Nanobody substitutions at the EpsH interface

The target was EpsH, a protein from Eubacteriales, and the sequence used may cover only one domain of it: MIFVTLGSQKFQFNRLLKEIDRLVEEGIITDEVFAQIGYSDYKPKNYNYKEFLDREEFTSIMNKCNKVITHGGTGAIINAIKKRKKVIAIPRLIDFREHVDNHQIQIVNQFKSMGFIYAVYNTNELEHAIDRIEKFETKEYISNTEEIIESICEFIK

The site was a mostly helical surface with both hydrophobic and polar side chains. The starting binder was a 121-residue nanobody: QVQLVESGGGSVQAGGSLRLSCAASGYSIIFSVMAWFRQAPGKGDERVAVIVPILGTTNYADSVKGRFTISQDNAKNTVYLQMNSLKPEDTALYYCASVHVTPSGRKELNWGQGTQVTVSS

A model of the two together, with the target as the first chain:
């Protein structure tokens, strides 16, 4: 199951929702998809969605999923990482009127460089990101905290 | 300007406890790996404990497992080392180090000046 979460931002993120809809329709995404679409006015045709989730609903869906597709919000990314999910993050961009500025690019850059997420900056790259994340062995991705520490700490040695 | 400032060192008798602090400024510790190192007189550096603040996960040297605990307070941007059941061989200069990721995605290494811990028998 893939959980798509756009947060509670008072902006559209239809660009992402439409690309996910295309990938589900074309059979490229075969997992069940559920989306929290927030204030976005695009209504997915090929996957289930809700505008807003209460805390219990959010927690329930987060626990059921193994993959998260989200925006470049710090809180959304941290929540998924702490739950050991495979995370794809796409920054909201001012050029598409998805936020007031491009600050989410910096957030996504930081989490990518930490090795915690797969960063997607253009939605046409989403298919490749999903293919890469799908083929990843789940045990290696979620189970070895020591390997993550050693990879990051290589600079300290 | 990134700074790491250690505090909480001092002298204690064997079996005692101390709590070290590493206060970070100029970046958020959630975008880093934080570690405590120690340098005993005439010895090389030993990595004592590591924390990944995003995950809250930790790793310890075998010499301190069960006695030392690394922890974090993200609101204070601070990492701690609780040292219990101290032994004379724990006498060292303790310093914190950080590999943090900048908003541009670059990794930068920083370390503090250290705080002295002396354990007498």
């Amino acid at each position: 199951m893939i959980f798509v979460t756009l947060g509670s931002q008072k902006f559209q993120f239809n660009r992402l929702l439409k690309e996910i809809d295309r990938l589900v329709e074309e059979g490229i995404i075969t997992d069940e998809v559920f989306a929290q679409i927030g204030y976005s006015d695009y209504k997915p045709k090929n996957y289930n969605y809700k505008e807003f989730l209460d805390r219990e609903e959010f927690t329930s869906i987060m626990n059921k999923c193994n993959k998260v597709i989200t925006h470049g919000g710090t809180g959304a990314i941290i929540n998924a990482i702490k739950k050991r999910k495979k995370v794809i993050a796409i920054p909201r961009l001012i050029d598409f009127r998805e936020h007031v500025d491009n600050h989410q690019i910096q957030i996504v850059n930081q989490f990518k460089s930490m090795g915690f997420i797969y960063a997607v900056y253009n939605t046409n790259e989403l298919e490749h990101a999903i293919d890469r994340i799908e083929k990843f062995e789940t045990k290696e991705y979620i189970s070895n905290t020591e390997e993550i520490i050693e990879s990051i700490c290589e600079f300290i040695k | 300007q990134v700074q790491l400032v250690e505090s909480g060192g001092g002298s204690v008798q064997a079996g005692g406890s101390l709590r070290l602090s590493c206060a970070a400024s100029g970046y958020s510790i959630i975008f880093s790996v934080m570690a405590w190192f120690r340098q005993a007189p005439g010895k090389g550096d030993e990595r004592v404990a590591v924390i990944v603040p995003i995950l809250g996960t930790t790793n310890y040297a075998d010499s301190v497992k069960g006695r030392f605990t690394i922890s974090q307070d993200n609101a204070k941007n601070t990492v701690y080392l609780q040292m219990n059941s101290l032994k004379p061989e724990d006498t060292a200069l303790y310093y914190c180090a950080s590999v943090h990721v900048t908003p541009s995605g670059r990794k930068e290494l920083n370390w503090g000046q250290g705080t002295q811990v002396t354990v007498s028998s």

All structures and changes in binding described here were computed predictions, not experimental observations. Residues are numbered sequentially along each chain, not by an antibody scheme. Each mutant was made from, and compared with, the best design so far, called the baseline.

With I54A in CDR2 and L109E in CDR3, predicted affinity increased. The isoleucine had rested against target F111, M114 and F116, whereas alanine kept only F116, which binder V52 now also reached. E109 lay against target F155, which the leucine had only grazed. A smaller residue at 54 may have let CDR2 settle better, but neither substitution was tested alone. Both entered the baseline.

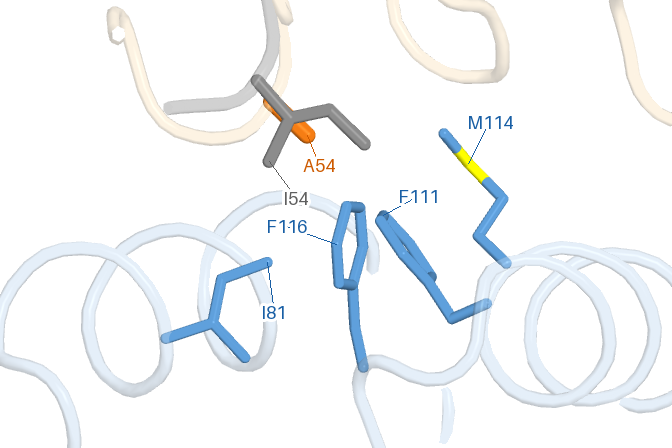
I54A beside target I81, F111, M114 and F116, with the old side chain gray, the new one orange and target residues blue. The close-ups each come from a single predicted structure, whose polar contacts are dashed; only those that persist from model to model count as bonds in the text.

F31L with E109V was strongly disfavored by the calculation. In CDR1, F31 had contacted target Q110 and F111, while E109 had met target F155. The mutant could not be placed reliably, so the loss of a useful aromatic contact at 31 was only a possible explanation.

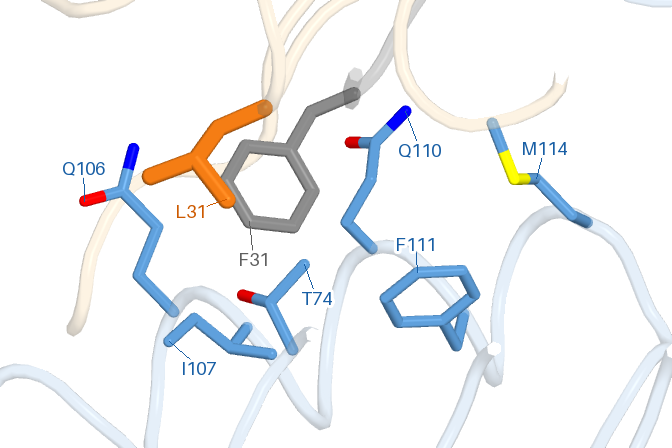
F31L among target T74, Q106, I107, Q110, F111 and M114.

The CDR3 mutant V99A with P103F was less likely to bind, by the model. V99 had touched target I152 and F155, but alanine reached only I152. F103 met target Q106 and Q110, as proline had. The cost may have come from reduced hydrophobic contact or from losing proline's restraint on the loop.

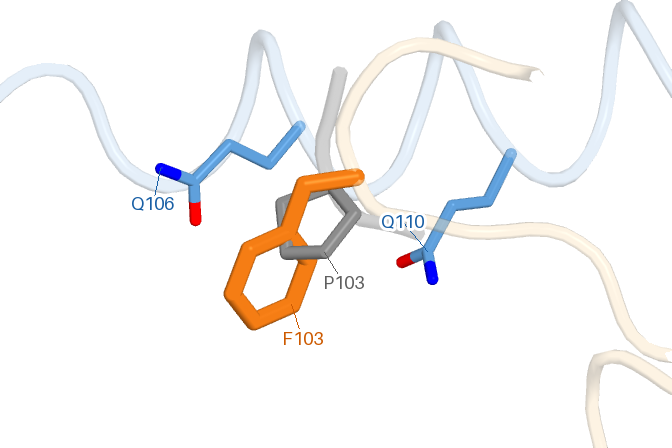
P103F beside target Q106 and Q110.

A35L with L55Q sharply decreased predicted affinity. L55 had sat against target I81 and F116, A35 had made no consistent target contact, and the mutant gave no dependable complex. Polar glutamine may have suited that hydrophobic patch poorly, or leucine at 35 may have crowded the nanobody's own structure.

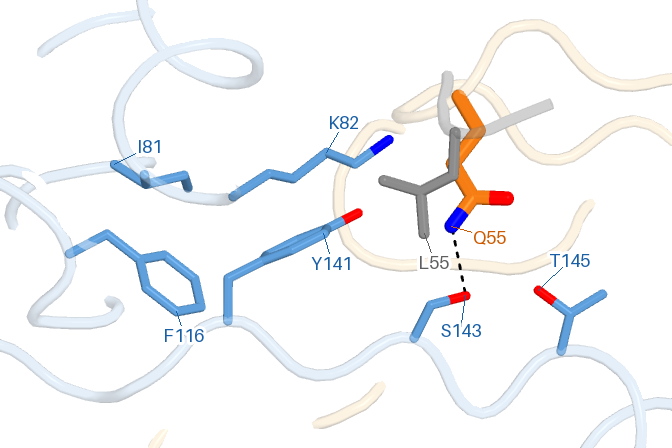
L55Q with target I81, K82, F116 and nearby residues.

Given V33A and P103V, the calculation disfavored the mutant. Position 33 still touched target I152, but V103 kept only target Q106 and lost Q110. Target S113 also lost its contact with binder V101 and its hydrogen bond to the backbone of binder G105, suggesting that proline had helped hold CDR3 in place.

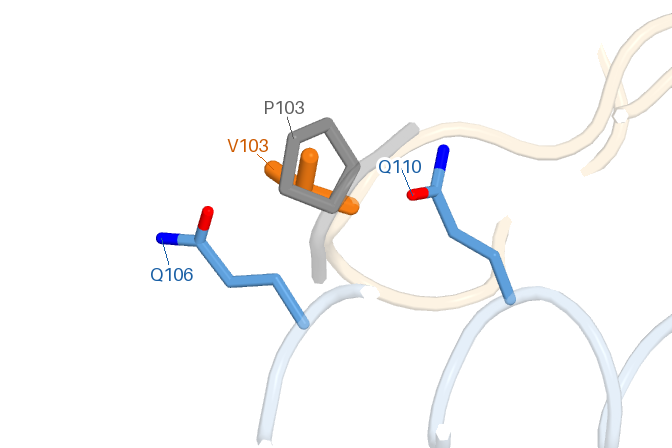
P103V beside target Q106 and Q110.

F31I with A35E made the nanobody much less likely to bind, by the model. No reliable binding geometry emerged. Isoleucine removed the ring that had met target Q110 and F111, and glutamate put a charge at a possibly buried position. Either could have been responsible.

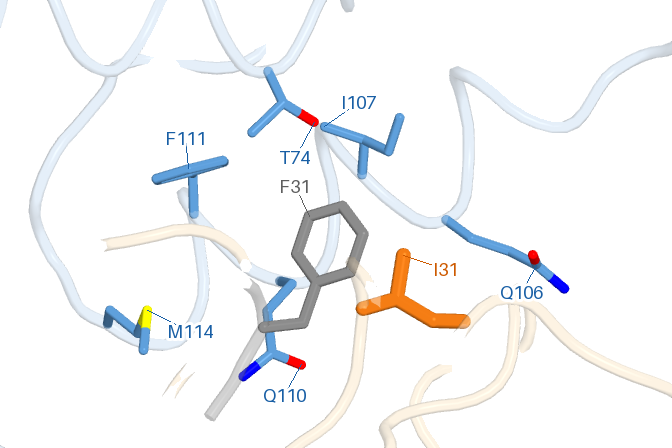
F31I with target Q110, F111, M114 and their neighbors.

For A54G with P103I, predicted affinity fell steeply. Alanine had rested on target F116, whereas glycine only brushed target I81, K82 and F116. Binder positions 101 and 103 both lost side-chain packing with target Q110, and the hydrogen bond from binder G105 to target S113 disappeared, as in the mutant containing P103V. Both loops may have become too loose.

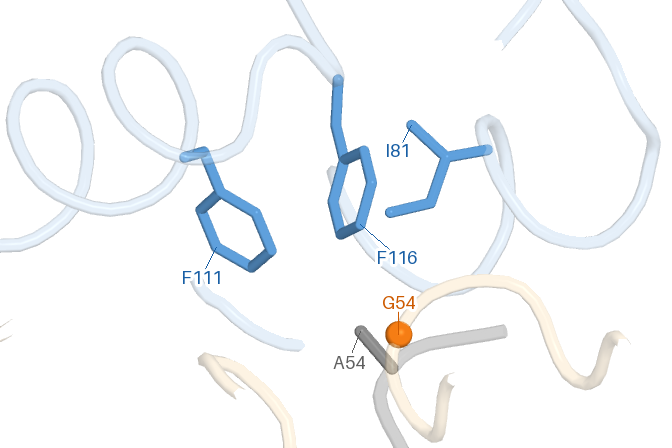
A54G beside target I81, F111 and F116.

A54I with V99A was heavily disfavored by the calculation. A54 had contacted target F116, and V99 target I152 and F155, but the mutant had no trustworthy placement to compare. Because the starting design had accommodated I54, its bulk alone seemed an insufficient explanation, and shortening V99 may have contributed.

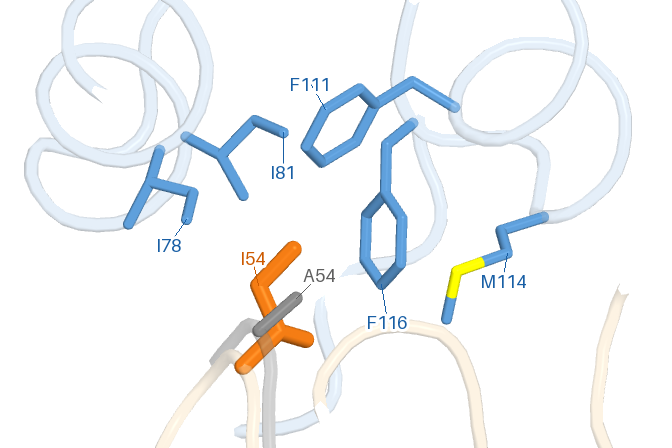
A54I among target I78, I81, F111, M114 and F116.

G56D with E109L left predicted affinity essentially unchanged. Position 56 only skimmed target K82 before and after, so aspartate gained no salt bridge, and leucine met target F155 as glutamate had. This suggested that a charge at binder position 109 was not essential. Neither substitution was kept.

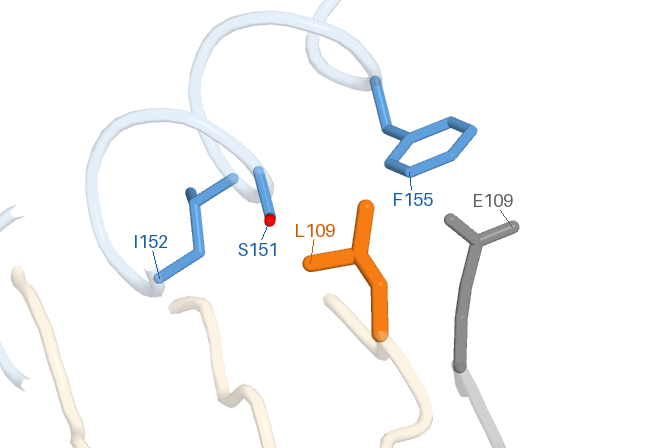
E109L beside target S151, I152 and F155.

S28N with T57D was favored by the calculation. In CDR2, T57 had lain at the edge of contact with target R84 and T145. Aspartate formed a salt bridge with that arginine and sat against the threonine, hydrogen bonding to it. Position 28 made no lasting target contact in either form, so D57 was the likelier cause, although it was not isolated. Binder F31, V33 and V50 also gained contacts with target M114, C153 and I149, respectively. This mutant became the baseline.

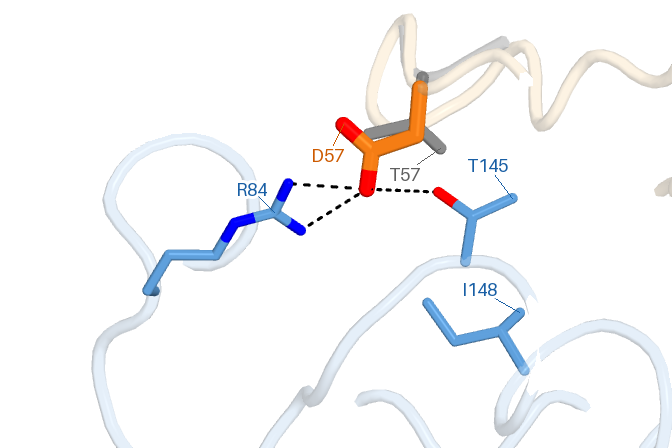
T57D beside target R84, T145 and I148.

Combining V99I and G105F greatly decreased predicted affinity. I99 added target F155 and I156 to valine's contacts with I152 and C153. F105 lay against target N109, K112 and S113, but glycine's backbone hydrogen bond to S113 was gone, and binder V101 no longer nestled against target Q110. The extra contacts apparently could not compensate for a disturbed CDR3.

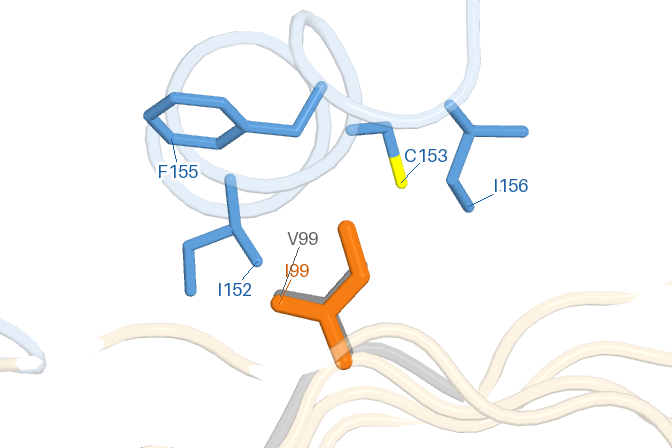
V99I among target I152, C153, F155 and I156.

The mutant carrying F31L and G105H was far less likely to bind, by the model. It yielded no credible arrangement on the target. It lacked both the ring that had met target Q110, F111 and M114 and the glycine that had hydrogen bonded to target S113, and either loss could have mattered.

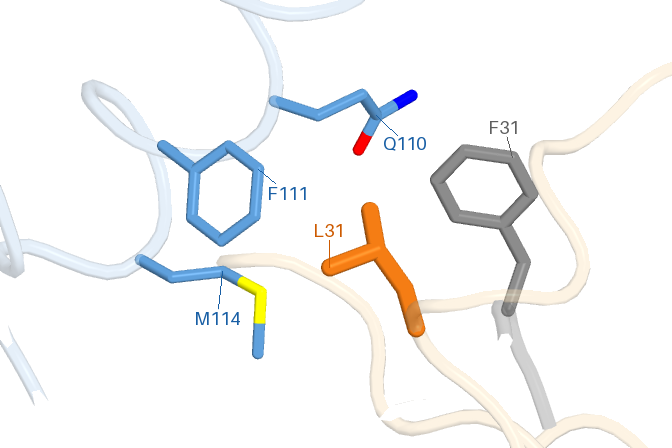
F31L beside target Q110, F111 and M114.

With V50W and A54Q, both in CDR2, predicted affinity dropped markedly. V50 had contacted target I149, while A54 had lightly touched target I78, I81, K82, F111 and F116. The larger side chains may not have fitted, but the complex was too uncertain to show this.

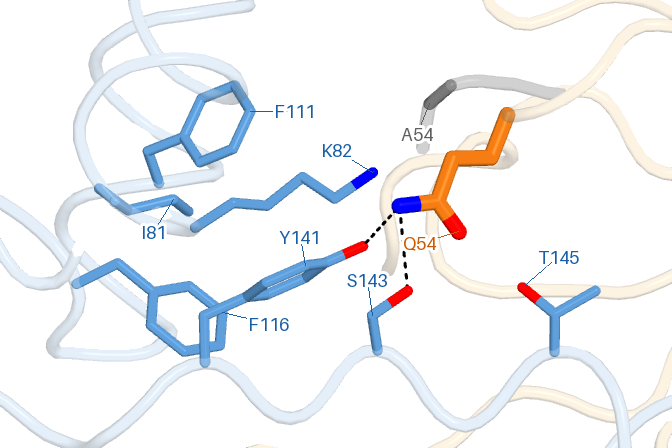
A54Q with target I81, K82, F111, F116 and nearby residues.

F31Q with T58L was strongly disfavored by the calculation. The mutant's position on the target was unresolved. T58 had had no regular target partner, so the more plausible cause was the replacement of the ring beside target F111 and M114 with a polar amide.

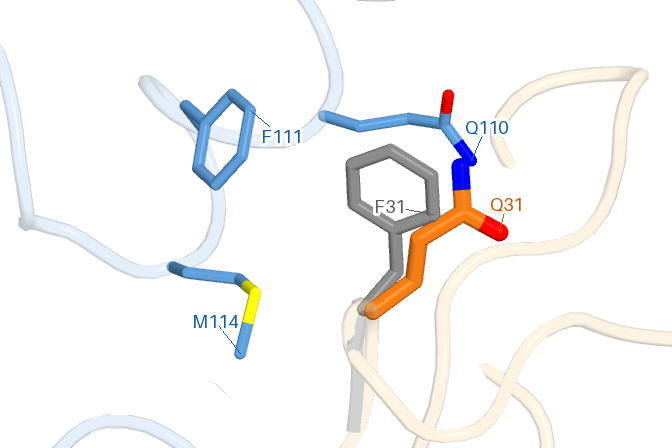
F31Q laid onto the earlier design's pose, beside target Q110, F111 and M114.

P103H with K107Y decreased predicted affinity. Histidine kept target Q106 but lost Q110. Binder K107 had hydrogen bonded to the backbone of target S151, whereas tyrosine bonded to that of target S113. The nanobody shifted, separating D57 from target T145 and V33 from target C153, which may explain the decline.

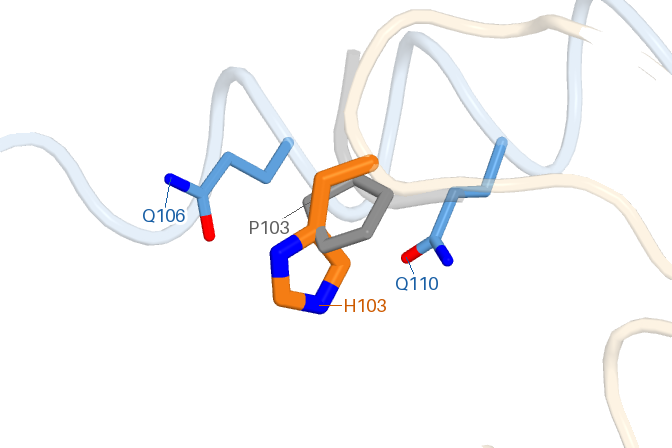
P103H beside target Q106 and Q110.

The best design carried S28N, I54A, T57D and L109E. By the model it was far more likely to bind than the start, although its interface was predicted with only moderate confidence. Its sequence was: QVQLVESGGGSVQAGGSLRLSCAASGYNIIFSVMAWFRQAPGKGDERVAVIVPALGDTNYADSVKGRFTISQDNAKNTVYLQMNSLKPEDTALYYCASVHVTPSGRKEENWGQGTQVTVSS

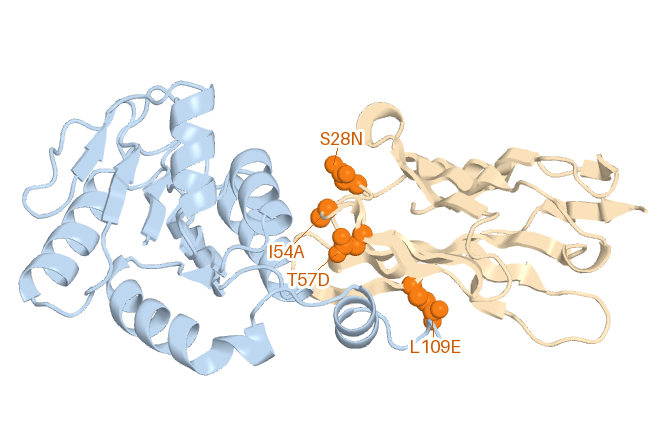
The final complex, with the target pale blue, the binder pale orange and side chains that differ from the start as orange spheres.

Overall, the predictions favored a hydrophobic interface supported by a few polar bonds, although paired substitutions left each position's role an inference. The favored binder had an aromatic F31 against target Q110, F111 and M114, and a nonpolar L55 against target I81 and F116. Its compact valines at 33, 50 and 99, together with framework F37, covered target I149, I152, C153 and I156. An acidic D57 paired with target R84 and T145. In CDR3, P103 and G105 appeared to support the backbone hydrogen bonds from binder 101 and 105 to target Q110 and S113. Alanine suited binder position 54, while 109 accepted glutamate or leucine. The predictions disfavored mutants that replaced F31, P103 or G105, made L55 polar, resized A54 or V99, or enlarged A35 or V50.